Client: The target is the beta subunit of prefoldin from Dothideomycetes, possibly one domain of it, and the binder is a nanobody.
Target sequence: MADLQAKLQTLSDEFSKLQSDLQTQISIRQTLSSQEQENLSVQAEFSTLKEHNTVYKLIGPVLLKQDQEEAKMSVESRLGYIQGEIKRVEGLIKDLQDGMEKKRGEIVSTQIALQGGAK
Starting nanobody, the first template: QVQLVESGGGLVQAGGSLRLSCVVSGSISAYYNMGWYRQAPGKQRELVAAINYKDKTKYVDSVKGRFTISKDNAKKTVYLQMNSLKPEDTADYFCNLDDAGKDDEDVWGQGTQVTVSS

In silico complex, binder last:
Amino acid sequence: MADLQAKLQTLSDEFSKLQSDLQTQISIRQTLSSQEQENLSVQAEFSTLKEHNTVYKLIGPVLLKQDQEEAKMSVESRLGYIQGEIKRVEGLIKDLQDGMEKKRGEIVSTQIALQGGAK
Amino acid sequence: QVQLVESGGGLVQAGGSLRLSCVVSGSISAYYNMGWYRQAPGKQRELVAAINYKDKTKYVDSVKGRFTISKDNAKKTVYLQMNSLKPEDTADYFCNLDDAGKDDEDVWGQGTQVTVSS
Repeated sequence: MADLQAKLQTLSDEFSKLQSDLQTQISIRQTLSSQEQENLSVQAEFSTLKEHNTVYKLIGPVLLKQDQEEAKMSVESRLGYIQGEIKRVEGLIKDLQDGMEKKRGEIVSTQIALQGGAK
Repeated sequence: QVQLVESGGGLVQAGGSLRLSCVVSGSISAYYNMGWYRQAPGKQRELVAAINYKDKTKYVDSVKGRFTISKDNAKKTVYLQMNSLKPEDTADYFCNLDDAGKDDEDVWGQGTQVTVSS
């Protein structure tokens, strides 16, 4: 039979790990959000281009001419990737938050049991 | 490594048809664009047709209504059905892959020659 104090320590350690994992995913979500906004701005700018406008792609220090339709499709695919990653990370965040809530309940129950079992 | 292998080129009389295939080997993400480009002697490489991961397509005006791009995700293959071919369609045809899930440059095939005789 596990000691209630040892159980409480294990639950607390697990909660701290979930909290750390959650902060990591929140940071990733913020980065993805910034990337999404950058690409939405590029997409909006592309929607105003005329046929004679020239689009360039930066590859290292060099600008290369790029077909307008190819550039538009590239931005669309990059947005699709980013938005899919946002959905995945939001799912992870929800799972971590749910796990932390469950773990919080277990910690409180164990603390109450320690108080009641002191007799 | 990702590689593209084109096939289906050849010599055909004007008005004829050809079907180009481009097989992708290697790992690609779910978020990709593929396309067919062509280059005639002395000219710049130009887009012919493109298809993205959502099956949205784009065609250059000169082939619209005559060419159809399609893909088979299970076979990792992109096709270009070319109907009502004209001598001005004569070119080297190249397959291109732009994988949004990777930090790589676009991947190009070695090309397949299409020659349309009058």
All structures and binding effects discussed here are a model's computed judgments of the interface, not measurements. Numbering runs sequentially along each chain. Trial 1 makes one edit, N to E at position 33 in CDR1. How does it fare?

Consultant: It comes out behind in the prediction, so the template stays as it is. The binder's N33 hydrogen-bonds to the backbone of target M73 and to target S77, and also packs against M73. With E33 the model gives no reliable placement, so there are no new contacts to read. A likely reason is charge: glutamate brings a negative charge close to the target's acidic E70.

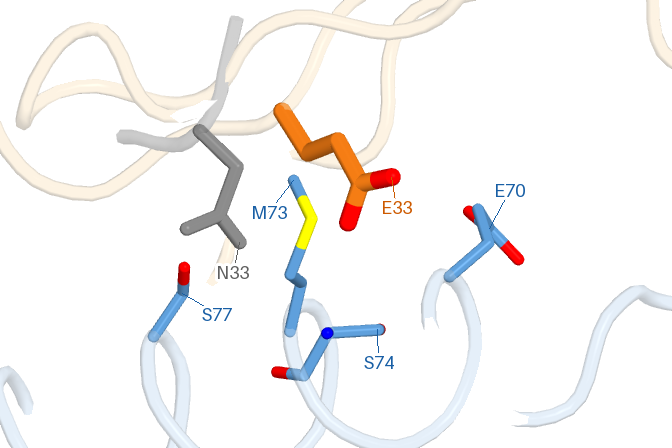
N to E at position 33, with the old side chain in gray, the new one in orange and target residues E70, M73, S74 and S77 in blue. Each close-up shows one of several predicted models, with close polar atoms joined by dashes; only those that persist from model to model count as bonds in the text.

Client: Trial 2 makes two edits in CDR2: T to I at position 57 and K to R at position 58. What happens?

Consultant: The pair is predicted to be helpful, and both edits enter the template. K58 forms a salt bridge with target E69 and packs on M73. R58 instead bridges to D67 and lies against both D67 and E69. Position 57 goes from no lasting contact to a faint touch on M73, and the backbone of the binder's A100 gains a hydrogen bond to target R78. Arginine keeps the positive charge that suits this acidic patch, though the trial cannot divide the credit between the two edits.

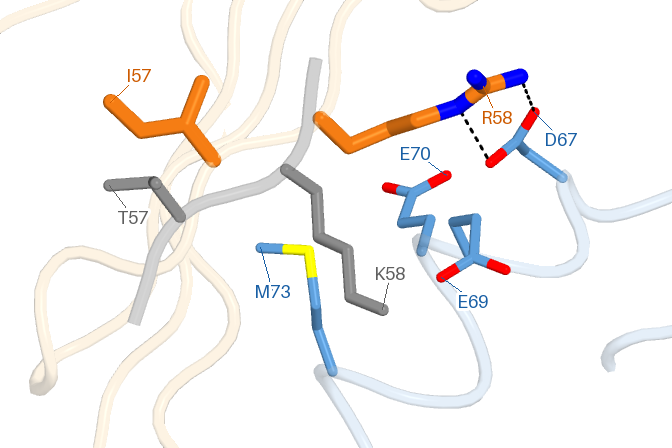
K to R at position 58 and T to I at position 57, with target residues D67, E69, E70 and M73.

Client: Trial 3 combines Y to T at position 31 in CDR1 with A to M at position 50 and K to N at position 56, both in CDR2. Does the template change?

Consultant: No; predicted affinity decreases. Y31 packs on target G80 and Y81, but T31 reaches only Y81. K56 loses its salt bridge with target E76, and N56 merely grazes M73. There are gains too: M50 packs on E70 and M73, and the binder's Y37 packs on E70. The losses probably outweigh them, since threonine offers less surface than tyrosine and asparagine has no charge to offer E76. Which edit costs most is unknown.

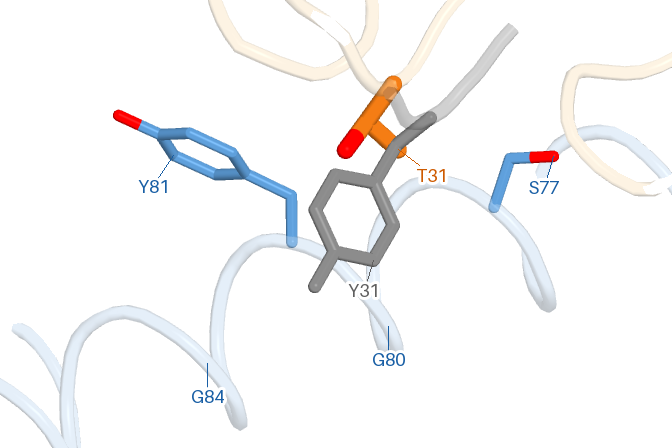
Y to T at position 31, with target residues S77, G80, Y81 and G84.

Client: Trial 4 stays in CDR2, with A to G at position 50 and R to S at position 58. What is the verdict?

Consultant: This pair is computed to be unfavorable, and the template is kept. R58 has its salt bridge with target D67 and packs on D67 and E69; S58 keeps only a hydrogen bond to D67. G50 makes slight contact with E70 and M73, where A50 lightly touches M73. Elsewhere, Y37 loses its hydrogen bond to E70, while K56 packs on E76 and A100 on R78. Serine is short and uncharged, which plausibly weakens the hold on the acidic patch, although the glycine may contribute.

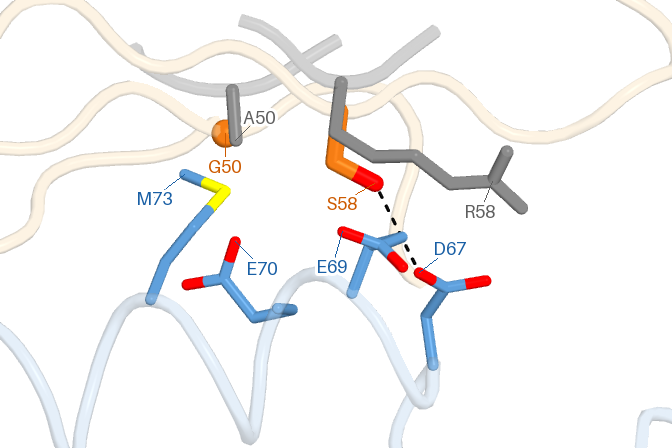
R to S at position 58 and A to G at position 50, with target residues D67, E69, E70 and M73.

Client: In trial 5, the only edit is Y to W at position 32 in CDR1. Is the larger ring of any use?

Consultant: It is predicted to be neutral, so the template does not move. Both Y32 and W32 just brush target S77. The one shift is at A100, which trades its backbone hydrogen bond to target R78 for packing on the same residue. A side chain this marginal to the interface probably has little to gain from a bigger ring.

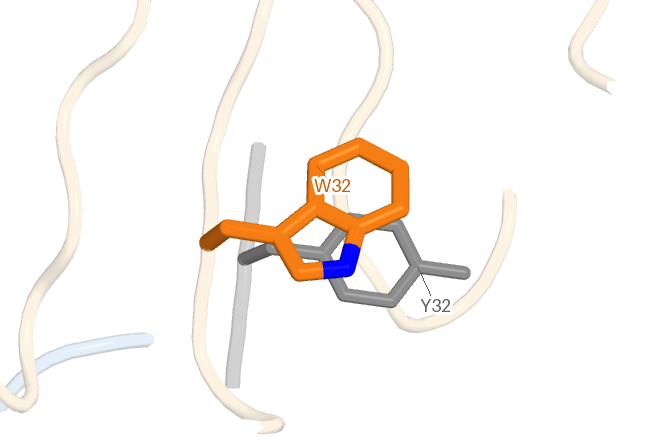
Y to W at position 32, with no target residue close enough to be drawn.

Client: Trial 6 moves to CDR3, with E to L at position 105. What does removing that negative charge do?

Consultant: The edit is predicted to be harmless, but it brings no gain and is not adopted. Neither E105 nor L105 holds a lasting contact with the target. A100 again swaps its backbone hydrogen bond to R78 for packing on it. With no partner at position 105, the change from charged to greasy seems to matter little.

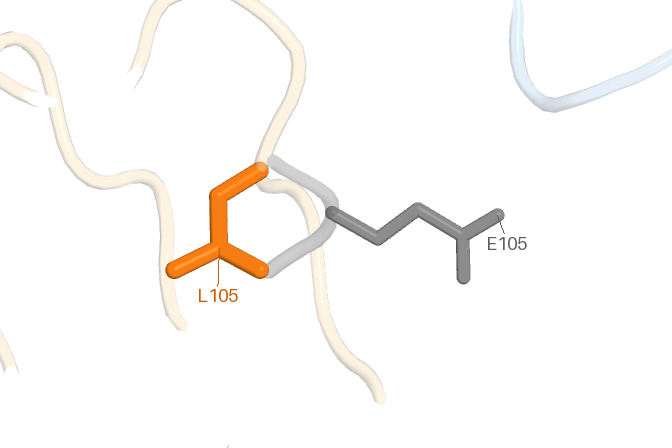
E to L at position 105, with no target residue close enough to be drawn.

Client: Trial 7 has three edits: Y to T at position 31 and N to T at position 33, both in CDR1, and K to L at position 56 in CDR2. How do they do together?

Consultant: Together they are predicted to be strongly deleterious, and none is kept. In the template, Y31 packs on target G80 and Y81, N33 hydrogen-bonds to S77, and K56 packs on M73 and bridges to E76. The edited design has no dependable pose, so none of the three new side chains can be assigned a contact. The set gives up an aromatic ring and a positive charge that the target appears to use, but the damage cannot be split among the edits.

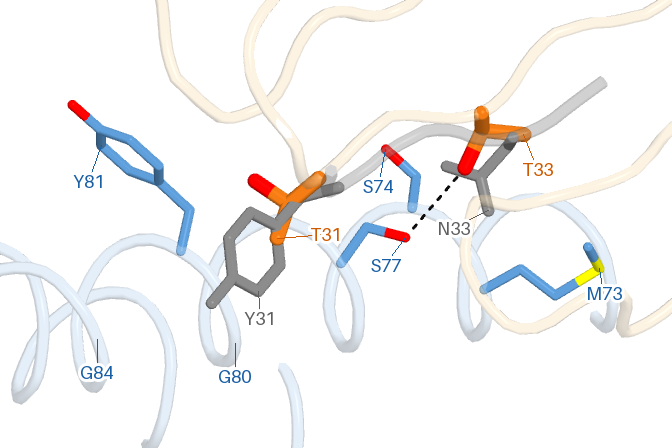
Y to T at position 31 and N to T at position 33, with target residues M73, S74, S77, G80, Y81 and G84.

Client: Trial 8 joins N to S at position 52 and R to K at position 58, in CDR2, to A to F at position 100 in CDR3. Better or worse?

Consultant: Worse: the trio falls behind in the prediction, and the template stands. S52 still packs on target M73 but loses N52's hydrogen bond to E76. K58 keeps the salt bridge with D67 and the packing on E69, but no longer packs on D67. F100 packs on S77, R78 and Y81, replacing A100's packing on S77 and backbone hydrogen bond to R78. Beyond the edited positions, D98 gains a salt bridge with R78, while Y31 loses G80 and K54 loses its salt bridge with E76. Contacts move both ways, so this trial alone does not show which edit is to blame.

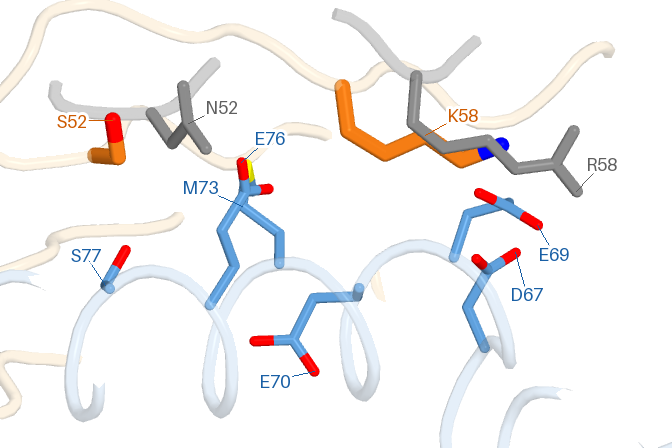
R to K at position 58 and N to S at position 52, with target residues D67, E69, E70, M73, E76 and S77.

Client: Trial 9 makes A to F at position 100 by itself. Does isolating it help?

Consultant: Yes, alone it is predicted to be beneficial, and F100 joins the template. It packs on target S74, S77 and R78, where A100 packs on S77 and hydrogen-bonds to R78 through its backbone. N33 gains a hydrogen bond to S74 and Y37 packs on E70, while K54's salt bridge with E76 and D98's hydrogen bond to S74 disappear. The broad aromatic ring likely covers more of the helix than a methyl group can. By comparison, the changes at 52 and 58 in trial 8, singly or jointly, look like the costly part.

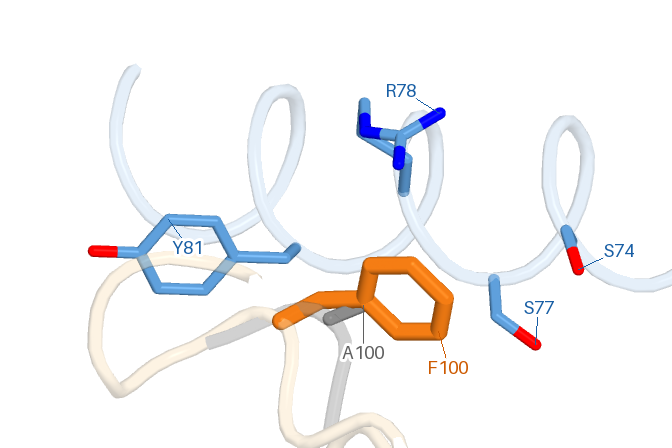
A to F at position 100, with target residues S74, S77, R78 and Y81.

Client: Trial 10 is a small edit, Y to F at position 31 in CDR1. It removes a single hydroxyl. Does that register?

Consultant: Very much so: predicted affinity decreases sharply, and Y31 remains. In the template it packs on target G80 and Y81; with F31 the model finds no trustworthy pose. The contacts do not explain this, because they show only packing, which phenylalanine could in principle supply. The hydroxyl may matter in a way they miss.

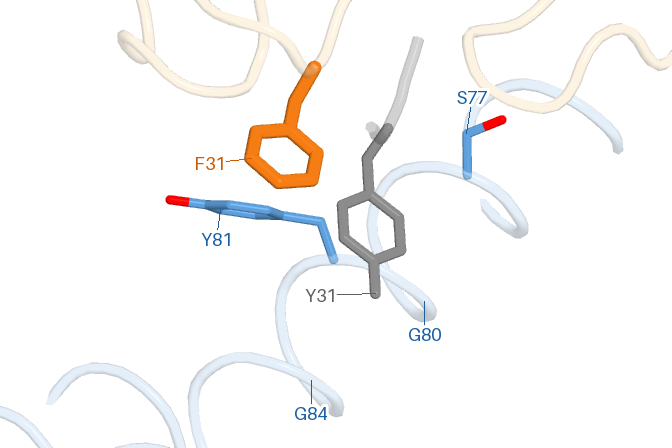
Y to F at position 31, with target residues S77, G80, Y81 and G84.

Client: Trial 11 pairs N to S at position 33 in CDR1 with R to I at position 58 in CDR2. Is a greasy residue acceptable at 58?

Consultant: Not in this pairing, which is predicted to be harmful and is dropped. S33 loses the hydrogen bonds to target S74 and S77 and only skims M73. I58 packs on E69, E70 and M73 but gives up the salt bridge with D67. Further away, Q44 packs on L64, N52 hydrogen-bonds to S77 and F100 reaches Y81, while D98 loses its salt bridge with K57 and F100 leaves S74. Lost polar and charged partners probably outweigh the added packing, with the share of each edit unresolved.

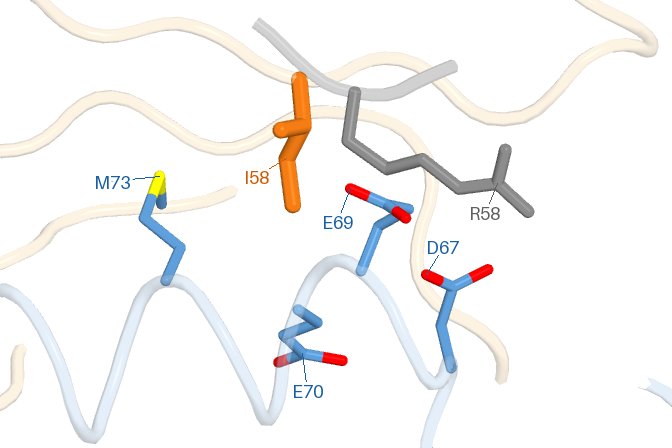
R to I at position 58, with target residues D67, E69, E70 and M73.

Client: Trial 12 places a positive charge in CDR1, A to R at position 30. Does the acidic target respond?

Consultant: Hardly at all; the edit is computed to be neither favorable nor unfavorable, and A30 stays. Neither side chain makes a steady contact with the target. A charge without a partner in reach would be expected to add little.

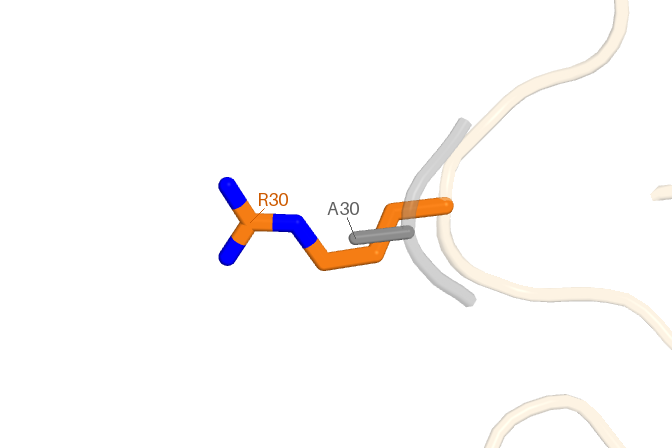
A to R at position 30, with no target residue close enough to be drawn.

Client: Trial 13 is a conservative edit in CDR2, I to L at position 51. Any difference?

Consultant: None to speak of: it is predicted to be neutral, and I51 is retained. Both side chains touch target M73 only lightly, and K56 stops packing on M73. Isoleucine and leucine are alike in size and greasiness, which fits the flat result.

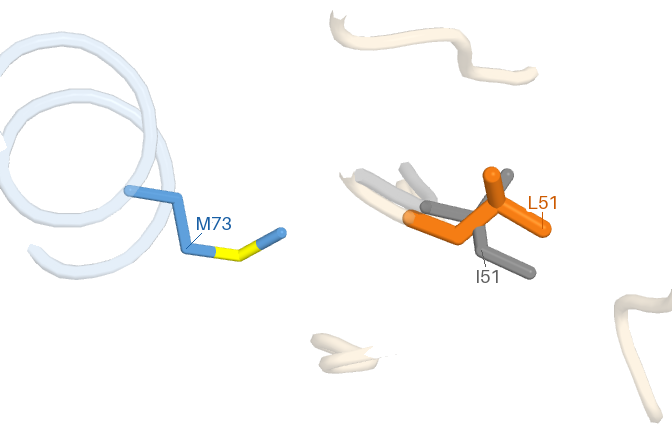
I to L at position 51, with target residue M73.

Client: Trial 14 changes a glycine in CDR3, G to I at position 101, right beside F100. What does the added bulk do?

Consultant: It is predicted to be severely harmful, so the glycine stays. G101 makes only slight contact with target Y81, and I101 leaves the model without a credible pose. The branched side chain may simply be too bulky for this spot.

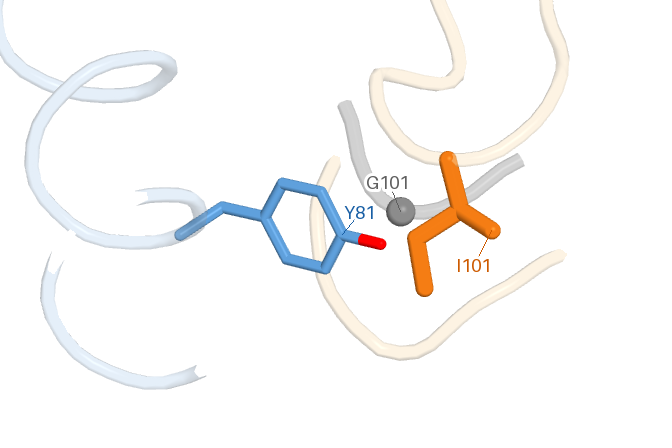
G to I at position 101, with target residue Y81.

Client: Trial 15 combines N to T at position 52 in CDR2 with D to I at position 98 and D to G at position 103, both in CDR3. Where does it land?

Consultant: It comes out ahead in the prediction, and all three edits enter the template. T52 packs on target M73 as N52 does. D98 gives up its salt bridge with K57, and I98 just touches K57 and S74. Position 103 has no steady contact before or after. R58 now also packs on M73, while N33 loses its hydrogen bond to S74. These contacts do not clearly account for the gain, and no single edit can claim it.

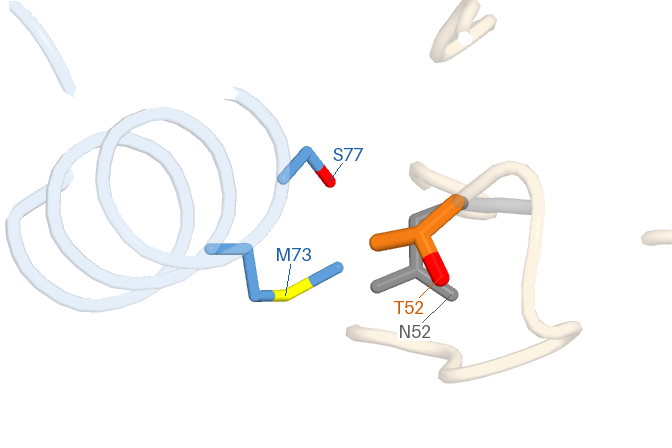
N to T at position 52, with target residues M73 and S77.

Client: Trial 16 tries N to Q at position 33 in CDR1, A to W at position 50 in CDR2 and I to Y at position 98 in CDR3. Does the template give way?

Consultant: No, the combination is predicted to be highly deleterious. In the template N33 hydrogen-bonds to target S77, A50 lightly touches M73, and I98 makes slight contact with K57 and S74. Afterwards no confident placement remains for any of them. All three new side chains are larger, so crowding is a reasonable suspicion, but the edits are not separated.

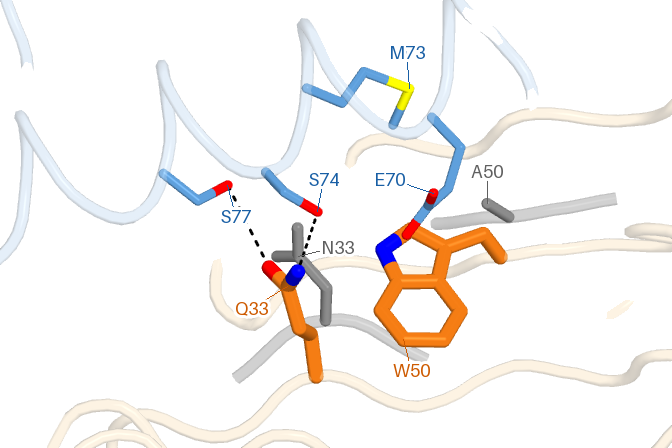
N to Q at position 33 and A to W at position 50, with target residues E70, M73, S74 and S77.

Client: Which design is best overall, then?

Consultant: The one from trial 15, carrying T52, I57, R58, I98, F100 and G103. It is predicted to bind far better than the start, with moderate confidence in its modelled interface.
Final sequence: QVQLVESGGGLVQAGGSLRLSCVVSGSISAYYNMGWYRQAPGKQRELVAAITYKDKIRYVDSVKGRFTISKDNAKKTVYLQMNSLKPEDTADYFCNLIDFGKGDEDVWGQGTQVTVSS

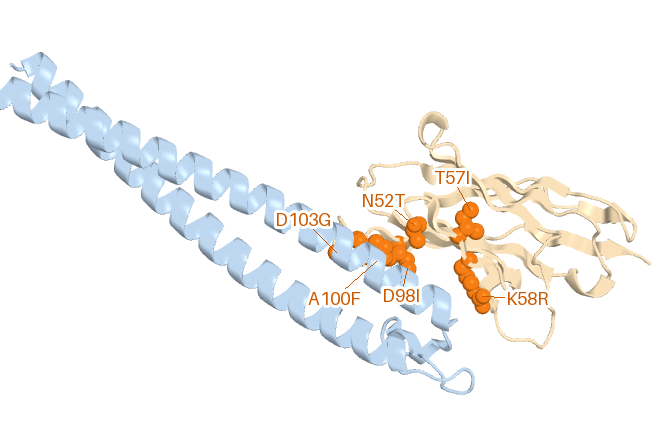
The whole final complex, target in pale blue and binder in pale orange, with the side chains that differ from the start as orange spheres.

Client: What does this target want from a binder?

Consultant: The predictions favor a binder that covers the helix around target M73, S74, S77, R78, G80 and Y81 while answering the charges beside it. At position 100, a large aromatic side chain is the clearest gain, since phenylalanine helps on its own. At 31, keep tyrosine: phenylalanine alone is strongly harmful, and both groups containing threonine lose.

At 58, use a long, positive side chain for target D67 and E69. Arginine arrives in a winning pair, while serine, isoleucine and a return to lysine all appear in losing groups. Lysine at 56 can pair with E76, and both groups that replace it do worse. Asparagine at 33 suits S77; glutamate alone is harmful, and serine, threonine and glutamine fare no better in company.

Keep glycine at 101 and, more tentatively, alanine at 50, where glycine, methionine and tryptophan occur only in losing groups. Threonine at 52, isoleucine at 98 and glycine at 103 are favored as a set, not individually. D104 and D106, modelled in salt bridges with R78 and K57, are untested but sensible to keep. Avoid negative charge near E70 and bulk at 101, and expect little from the single edits tried at 30, 32, 51 and 105.